# Refining a nanobody against a DjlA domain-containing protein

The target is a co-chaperone DjlA N-terminal domain-containing protein from Tenacibaculum, possibly just one domain of it.

Target sequence: MKSVSFTKDFYRAISNLFYSFSMIDKTMSVQEKKEIVWAVKQEWATNEYGFDSEELIYETMRSLIKEKQNADQAFEKFKVFFIANKELFSKDVKQELLEACHKICNADHGKNKSELILLTKLHKLIKTSNLNN

Starting nanobody: EVQLVESGGGLVQPGGSLTLSCAASGFTFRLQIDAWYRQAPGKKRELVAAITNAGRTGYMDSVKGRFTISRDNAKNSVYLQMNSLRAEDTAVYYCARLPTGLDVEFSWGQGTLVTVSS

Co-folded model of the target and the binder:
């Protein structure tokens, strides 16, 4: 038995994170989409909790796209969830999220300057357990 | 571990320029983000600009077009060129190193004061 059981809300939160990085410049590139799909299939796709987490991630992202959700607000939704649910975010989960977001940021040869700002904020969020800035 | 020392702050007129330097010593990570933050009196520390090992840069909207972050990997140093300075840029400027590995803590410098005043 693994030490943590993930909920639908966990997968919705990481969907908001991936959405924020891919949509901060208002459009998702083909390469960014490929990186998200790859990351999901490698680390986040499972049926072991009674639902299809991979499909839940894609459904959530499609809904955010349809709503034209602001990318910075999507990042804030992830941040709020992360702070409230730190027990779900083991060292391995944090590292996998950072790696996925780095790959999304690198997908277009580094042309998207806004993604580096989000990546910097993510590093600070994930690595600081008690900073109140 | 990693030590960061900022320099180059001072008093400058509105419209003037300054170059801040951040000299790093100690361990360098393959994947890391170096960043400049600033803290104005009575405000929280805020991100200004960021740069990766490979030289990819990012800027907050408040400084875009006026500030340029750069690095010299041979000198293990990061720079912030500040042009067209305004009174609202007055702050203590800190550099930070954010390595990818989660078992490595953030590194912060002690800060350098920039005052933009007539």
């Amino acid at each position: 038995m693994k030490s943590v059981s993930f909920t639908k809300d966990f997968y919705r939160a990481i969907s908001n994170l991936f959405y924020s990085f891919s949509m901060i410049d208002k459009t998702m590139s083909v390469q960014e989409k490929k990186e998200i799909v790859w990351a999901v299939k490698q680390e986040w796709a499972t049926n072991e909790y009674g639902f299809d987490s991979e499909e839940l991630i894609y459904e959530t992202m499609r809904s955010l796209i349809k709503e034209k959700q602001n990318a910075d607000q999507a990042f804030e939704k992830f941040k709020v969830f992360f702070i409230a649910n730190k027990e779900l975010f083991s060292k391995d989960v944090k590292q996998e999220l950072l790696e996925a977001c780095h790959k999304i940021c690198n997908a277009d040869h580094g042309k998207n300057k806004s993604e580096l700002i989000l990546l910097t904020k993510l590093h600070k969020l994930i690595k600081t357990s008690n900073l109140n800035n | 571990e990693v030590q960061l020392v900022e320099s180059g702050g001072g008093l400058v007129q509105p419209g003037g320029s300054l170059t801040l330097s951040c000299a790093a010593s100690g361990f360098t990570f393959r994947l890391q983000i170096d960043a400049w933050y600033r803290q104005a009196p009575g405000k929280k520390r805020e991100l200004v600009a960021a740069i990766t090992n490979a030289g990819r840069t990012g800027y907050m909207d408040s400084v875009k077009g006026r500030f340029t972050i750069s690095r010299d990997n041979a000198k293990n140093s990061v720079y912030l060129q500040m042009n067209s300075l305004r009174a609202e840029d007055t702050a203590v400027y800190y550099c930070a190193r954010l390595p990818t590995g989660l078992d490595v803590e953030f590194s912060w410098g002690q800060g350098t004061l920039v005052t933009v005043s007539s």

Numbering runs sequentially along each chain, without an antibody scheme. Every structure and binding outcome here comes from computation, not from experiment.

The starting nanobody lies against the target's C-terminal helices. Its Ile33 (CDR1), Ala50 and Thr52 (CDR2), and framework Tyr37, Leu47 and Met60 cover the helix bearing target Leu116 to Lys124. In CDR3, binder Leu98 and Phe106 meet target His123, while binder Leu102 sits between that helix and the one bearing target Lys91 to Leu98. Binder Arg56, in CDR2, reaches the target backbone around Gly110 and pairs with target Glu115.

Each step modifies the working design, the best so far, and is compared with it.

## Step 1: L102W

L102W ranks lower than the start, which remains the working design. Binder Leu102 nestles among target Lys91, Lys94, Gln95, Leu98, Ile126 and Lys127. With tryptophan, the complex cannot be modelled reliably, perhaps because the broad ring does not fit between the helices.

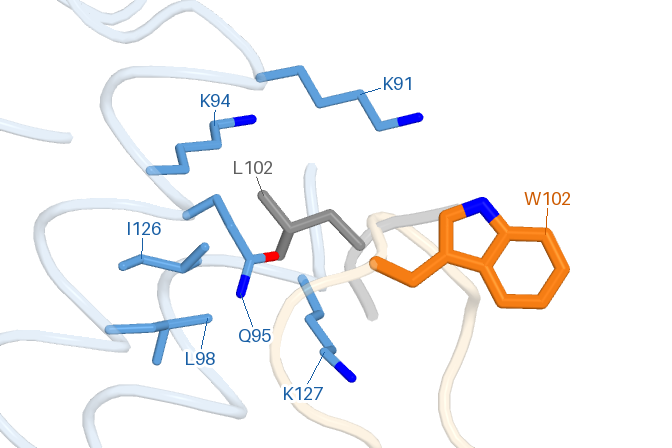
L102W laid onto the earlier pose by target Gln95, Leu98 and Ile126, with the old side chain gray, the new one orange and target residues blue. In every panel, a dashed line is a polar contact in that particular model; the discussion ignores those that don't recur across predictions.

## Step 2: T52F + G101Q

T52F + G101Q scores far below the working design. Binder Thr52 had rested on target Leu116, and the binder's Gly101 backbone had hydrogen-bonded to target Lys127. The variant has no dependable placement. Both replacements add bulk, so crowding is plausible, but neither can be singled out.

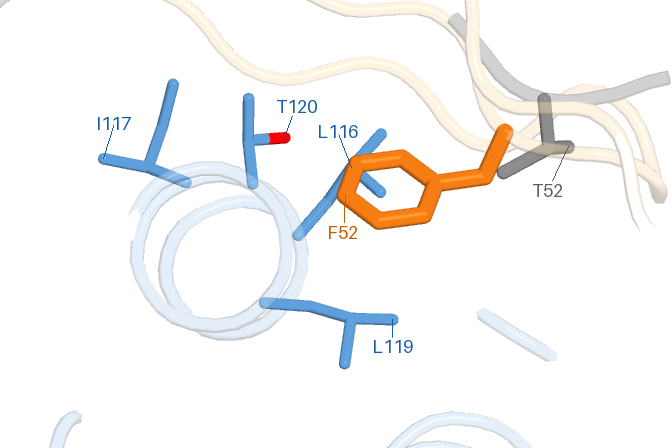
T52F laid onto the earlier pose, beside target Leu116, Ile117, Leu119 and Thr120.

## Step 3: G101N

G101N is predicted to be advantageous and joins the working design. The asparagine only grazes target Gln95 and Lys127, but CDR3's hydrogen bonds rearrange. Target Lys127 now bonds to the backbone of binder Leu102, which stops packing against it, instead of binder positions 99 and 101. The binder's Thr100 backbone gains a bond to target Gln95. The benefit therefore probably comes through loop shape.

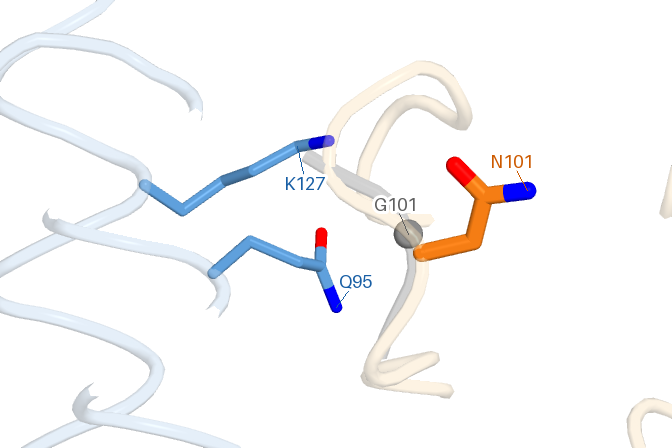
G101N with target Gln95 and Lys127.

## Step 4: R56N + T100A

R56N + T100A ranks higher, and both replacements are carried forward. Binder Arg56 had hydrogen-bonded to the target backbone at Cys105, Gly110 and Asn112. Asparagine does so at Cys105, Asp108, Gly110 and Lys111; its short amide, both donor and acceptor, seems well suited to this loop.

Binder Ala100 keeps the backbone bond to target Gln95. It trades threonine's contact with target Leu98 and hydrogen bond to His102 for packing on target Glu99 and His102. Elsewhere, binder Thr52 gains contact with target Cys105 and Asn106, while binder Ile33 leaves target Leu116, Thr120 and His123. The credit belongs to the pair.

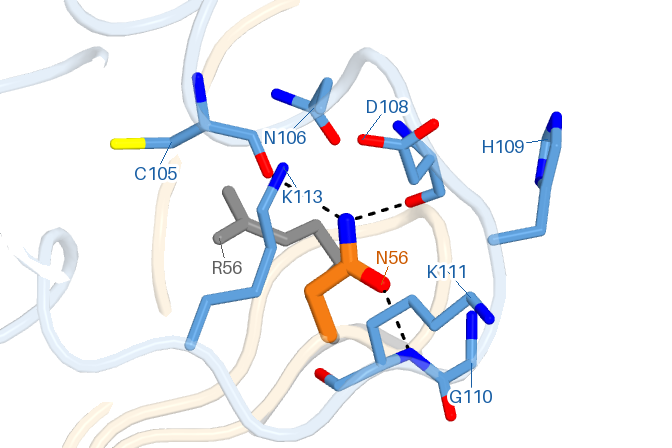
R56N, with the old binder laid onto the new pose, near target Cys105, Asp108, Gly110 and Lys111.

## Step 5: N56Y + D103Y

N56Y + D103Y scores below the working design. Binder Tyr56 touches target Asn106 and hydrogen-bonds to His109, but forfeits asparagine's backbone network. In CDR3, binder Tyr103 exchanges aspartate's salt bridge to target Lys91 for packing there and a hydrogen bond to target Asp92. Either loss could outweigh the new contacts.

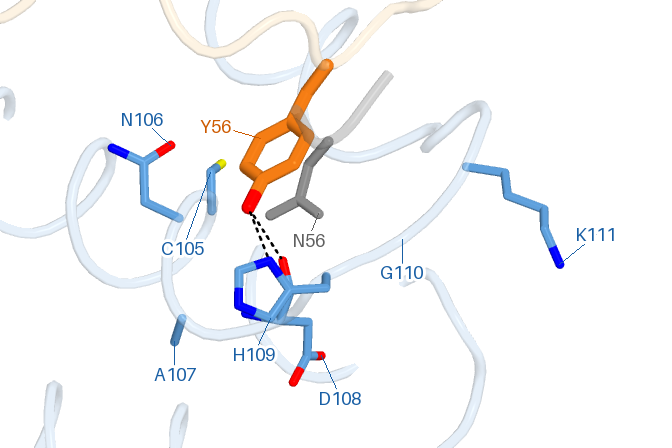
N56Y beside the target stretch from Cys105 to Lys111.

## Step 6: L98T

L98T is predicted to be severely damaging. Binder residue 98 contacts target His123 either way, yet binder Ile33 loses target Leu119, and binder Thr52 loses its packing on target Cys105 and Asn106. The longer, nonpolar leucine may help seat the neighbouring loops.

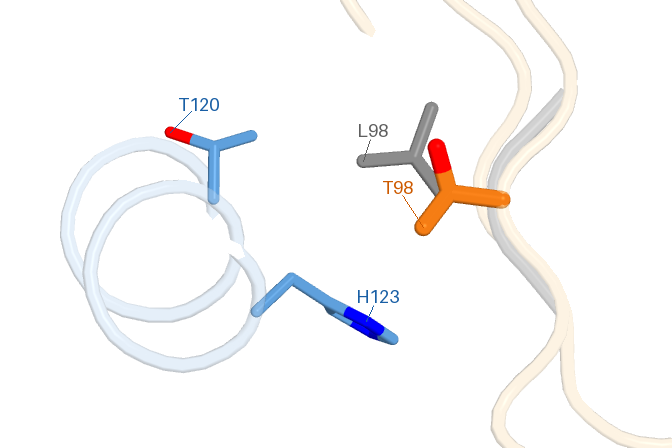
L98T with target Thr120 and His123.

## Step 7: L98T + A100S

With L98T + A100S, the design ranks far lower. Binder Thr98 still meets target His123, and binder Ser100 retains target Gln95 and His102 but drops Glu99. CDR2 loosens again, including the bond from binder Asn56 to target Lys111. Serine does not rescue L98T, and its own effect remains unclear.

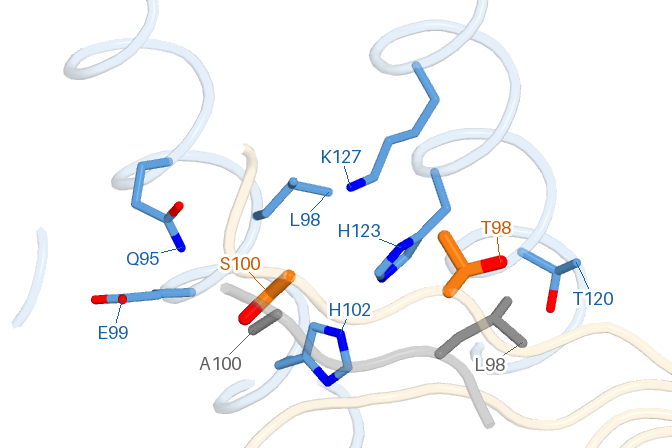
L98T + A100S with target Gln95, Glu99, His102 and His123.

## Step 8: Y59V + D103W

Y59V + D103W is predicted to be damaging. In CDR2, binder Tyr59 had leaned on target Asn112, whereas the smaller valine only brushes target Ile117. Binder Trp103 lies against target Lys91 but has no charge to pair with it. The lost packing, the lost salt bridge or both may be responsible.

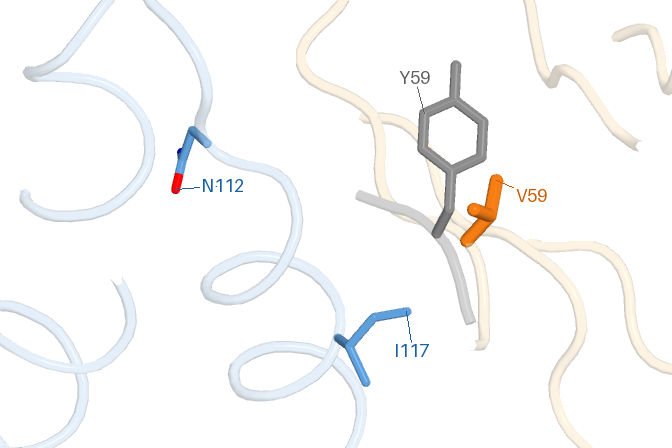
Y59V with target Asn112 and Ile117.

## Step 9: L31E + D103E

L31E + D103E scores far below the working design. In CDR1, binder Leu31 had covered target Glu99, His102 and Lys103. Glutamate makes no lasting contact, possibly repelled by target Glu99, and binder Ala54 loses its backbone bond to target Asn106. Binder Glu103 preserves the salt bridge to target Lys91, which points toward L31E without isolating it.

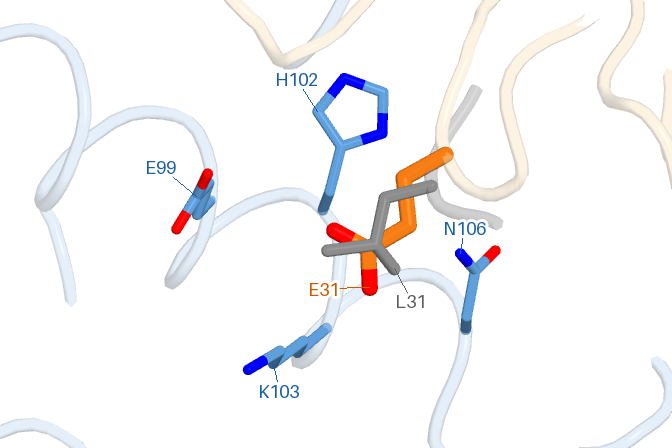
L31E with target Glu99, His102, Lys103 and Asn106.

## Step 10: T52W

T52W ranks far lower. Binder Thr52 fits against target Cys105, Asn106 and Leu116, hydrogen-bonding to Asn106. Tryptophan reaches target Asn112 but gives up that bond and the Leu116 contact. Binder Asn56 also loses its bonds to target Cys105 and Gly110, suggesting that the large ring displaces CDR2.

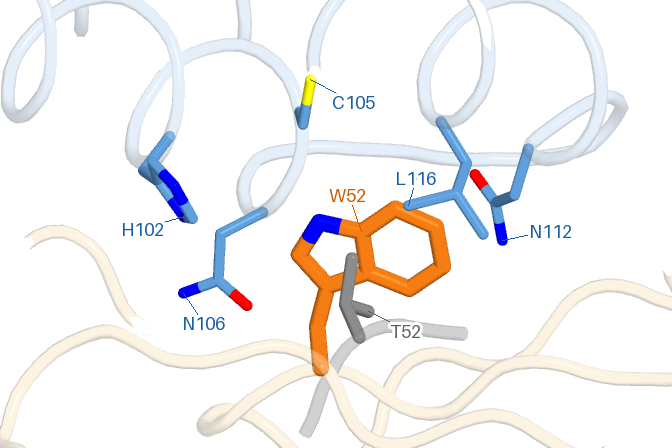
T52W with target Cys105, Asn106, Asn112 and Leu116.

## Step 11: L98R

L98R is predicted to be highly damaging. Binder Leu98 had rested against target His123, and the arginine variant yields no trustworthy arrangement to inspect. A long, charged side chain is probably hard to accommodate here; like the threonine result, this suggests a need for nonpolar packing.

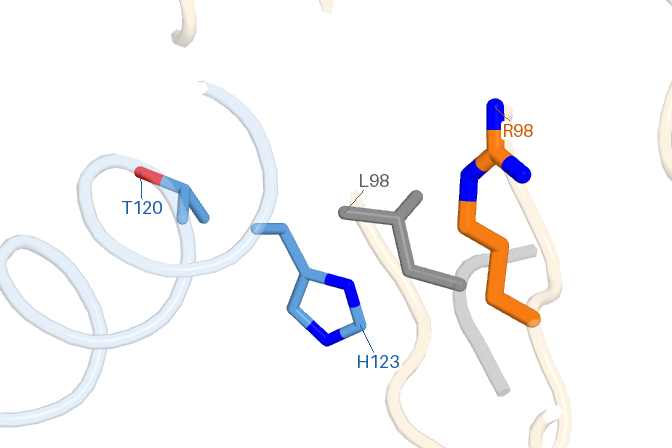
L98R laid onto the earlier pose, by target Thr120 and His123.

## Step 12: G58A + L102K

The G58A + L102K variant scores far below the working design. Binder Ala58 presses on target Lys113, Leu116 and Ile117, which glycine only skimmed. Binder Lys102 abandons leucine's niche by target Leu98 and Ile126, instead touching target Lys91 and forming a salt bridge with Asp92. The whole nanobody shifts, which could reflect crowding in CDR2 or lost anchoring in CDR3.

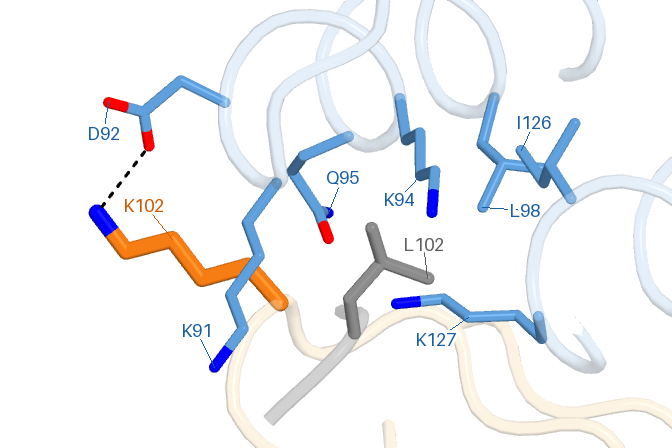
L102K with target Lys91, Asp92, Leu98 and Ile126.

## Step 13: Q32Y

Q32Y scores above the working design and is kept. Both glutamine and tyrosine at this CDR1 position make only marginal contact with target His102, so direct contacts do not explain the gain. Binder Asn53 acquires a backbone hydrogen bond to target Asn106, hinting at indirect support for CDR2.

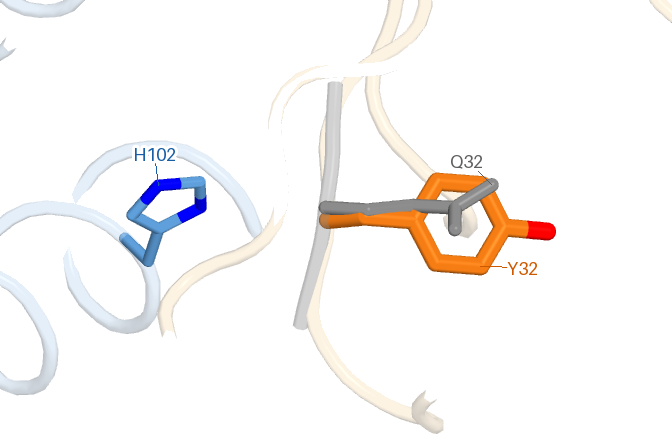
Q32Y with target His102.

## Step 14: Y32A

Y32A ranks lower, so tyrosine stays. Alanine likewise scarcely reaches target His102. Although binder Thr57 gains a backbone bond to target Asn112, binder Asn53 loses its bond to target Asn106, and binder Thr52 its packing on target Cys105 and Asn106. This fits a supporting role for the aromatic ring.

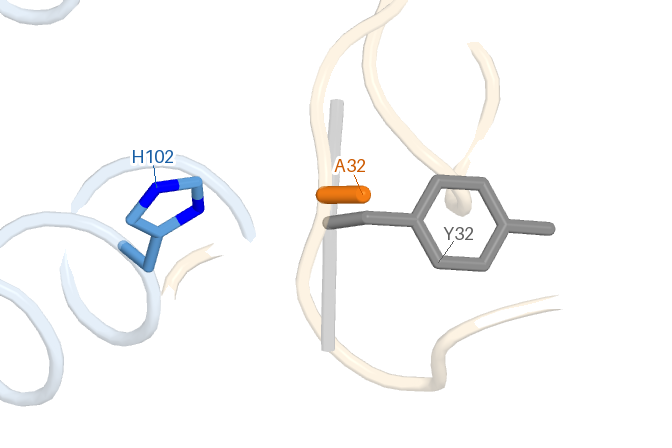
Y32A with target His102.

## Step 15: P99W

P99W is predicted to be damaging. Neither side chain makes much contact with target Leu98, His102 or His123. However, binder Thr52, Asn53 and Ala54 all lose hydrogen bonds to target Asn106. Proline's rigidity may hold CDR3 in a shape that lets CDR2 settle.

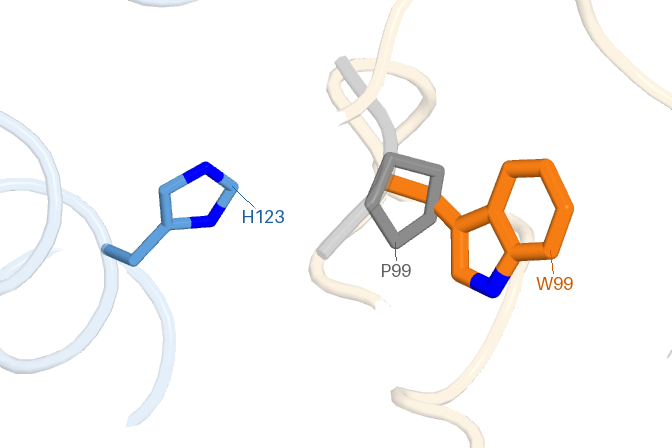
P99W with target His123.

## Step 16: A50R

A50R ranks far lower. Binder Ala50 had set its methyl group against target Leu116, and with arginine no convincing complex emerges. This hydrophobic patch probably offers too little room for a large, charged side chain.

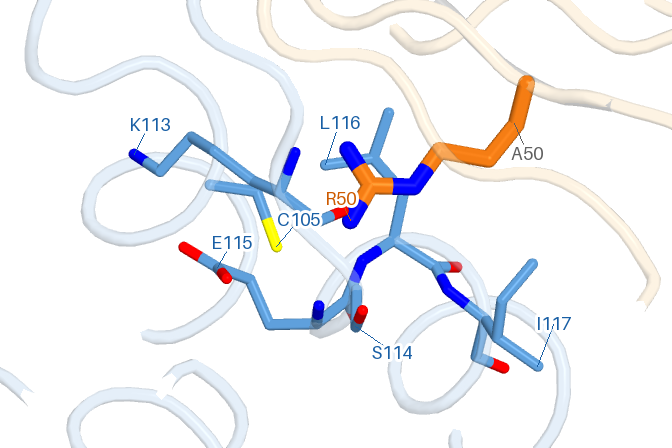
A50R laid onto the earlier pose, near target Lys113, Glu115, Leu116 and Ile117.

## Step 17: T52Q + G58D

T52Q + G58D is predicted to be strongly damaging. Binder Thr52 had engaged target Cys105, Asn106 and Leu116, while binder Gly58 lay near target Lys113, Leu116 and Ile117. The variant's placement is uncertain. Glutamine may be too long, or aspartate too polar for its hydrophobic neighbours.

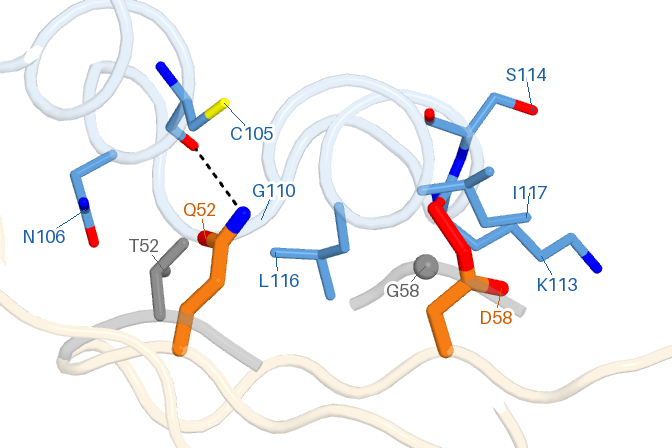
T52Q + G58D with target Cys105, Asn106, Leu116 and Ile117.

## Step 18: N56S

N56S scores far below the working design. Binder Asn56 hydrogen-bonds to the target backbone at Cys105, Ala107, Asp108, Gly110 and Lys111; serine retains only Asp108 and Gly110. Binder Asn53 and Ala54 also lose their bonds to target Asn106. A short hydroxyl side chain apparently cannot span the loop as the amide does.

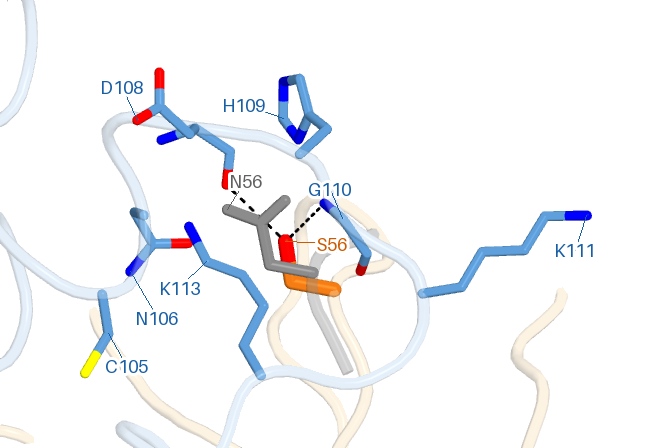
N56S with target Cys105, Asp108, Gly110 and Lys111.

## The final design

The best design carries Q32Y + R56N + T100A + G101N. It ranks far higher than the start, and its interface is predicted with confidence.

Final sequence: EVQLVESGGGLVQPGGSLTLSCAASGFTFRLYIDAWYRQAPGKKRELVAAITNAGNTGYMDSVKGRFTISRDNAKNSVYLQMNSLRAEDTAVYYCARLPANLDVEFSWGQGTLVTVSS

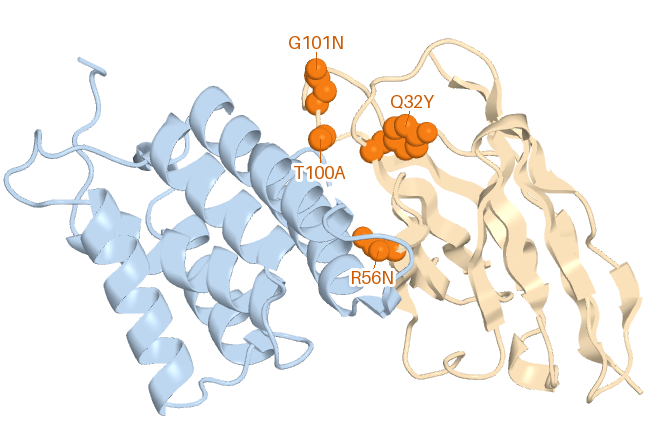
The final complex, with the target pale blue, the binder pale orange and side chains that differ from the start as orange spheres.

## What this target wants

The predictions favor a compact, polar CDR2 against target Cys105 to Lys113. Binder Asn56 supplies an amide for the loop's backbone, binder Thr52 combines small size with a hydrogen bond to target Asn106, and binder Asn53, Ala54 and Thr57 add backbone bonds.

Along the helices, they favor modest nonpolar side chains: binder Ala50 on target Leu116, binder Leu98 on target His123, and binder Leu102 between target Leu98 and Ile126. Binder Leu31 and Ala100 cover target His102, and binder Asp103 pairs with target Lys91, although these positions are never changed alone. Binder Ile33, Leu47, Met60 and Phe106 add packing that no step tests. Binder Tyr32, Pro99 and Asn101 are preferred despite little direct contact, probably for shaping the loops.

On the binder, the predictions argue against tryptophan at 52, 99 or 102, arginine at 50, polar or charged replacements at 98, and shortening Asn56 or Tyr32. They also reward attention to the whole interface, since many lower-ranking variants disturb CDR2's contacts around target Asn106 even when the replacement lies in another loop.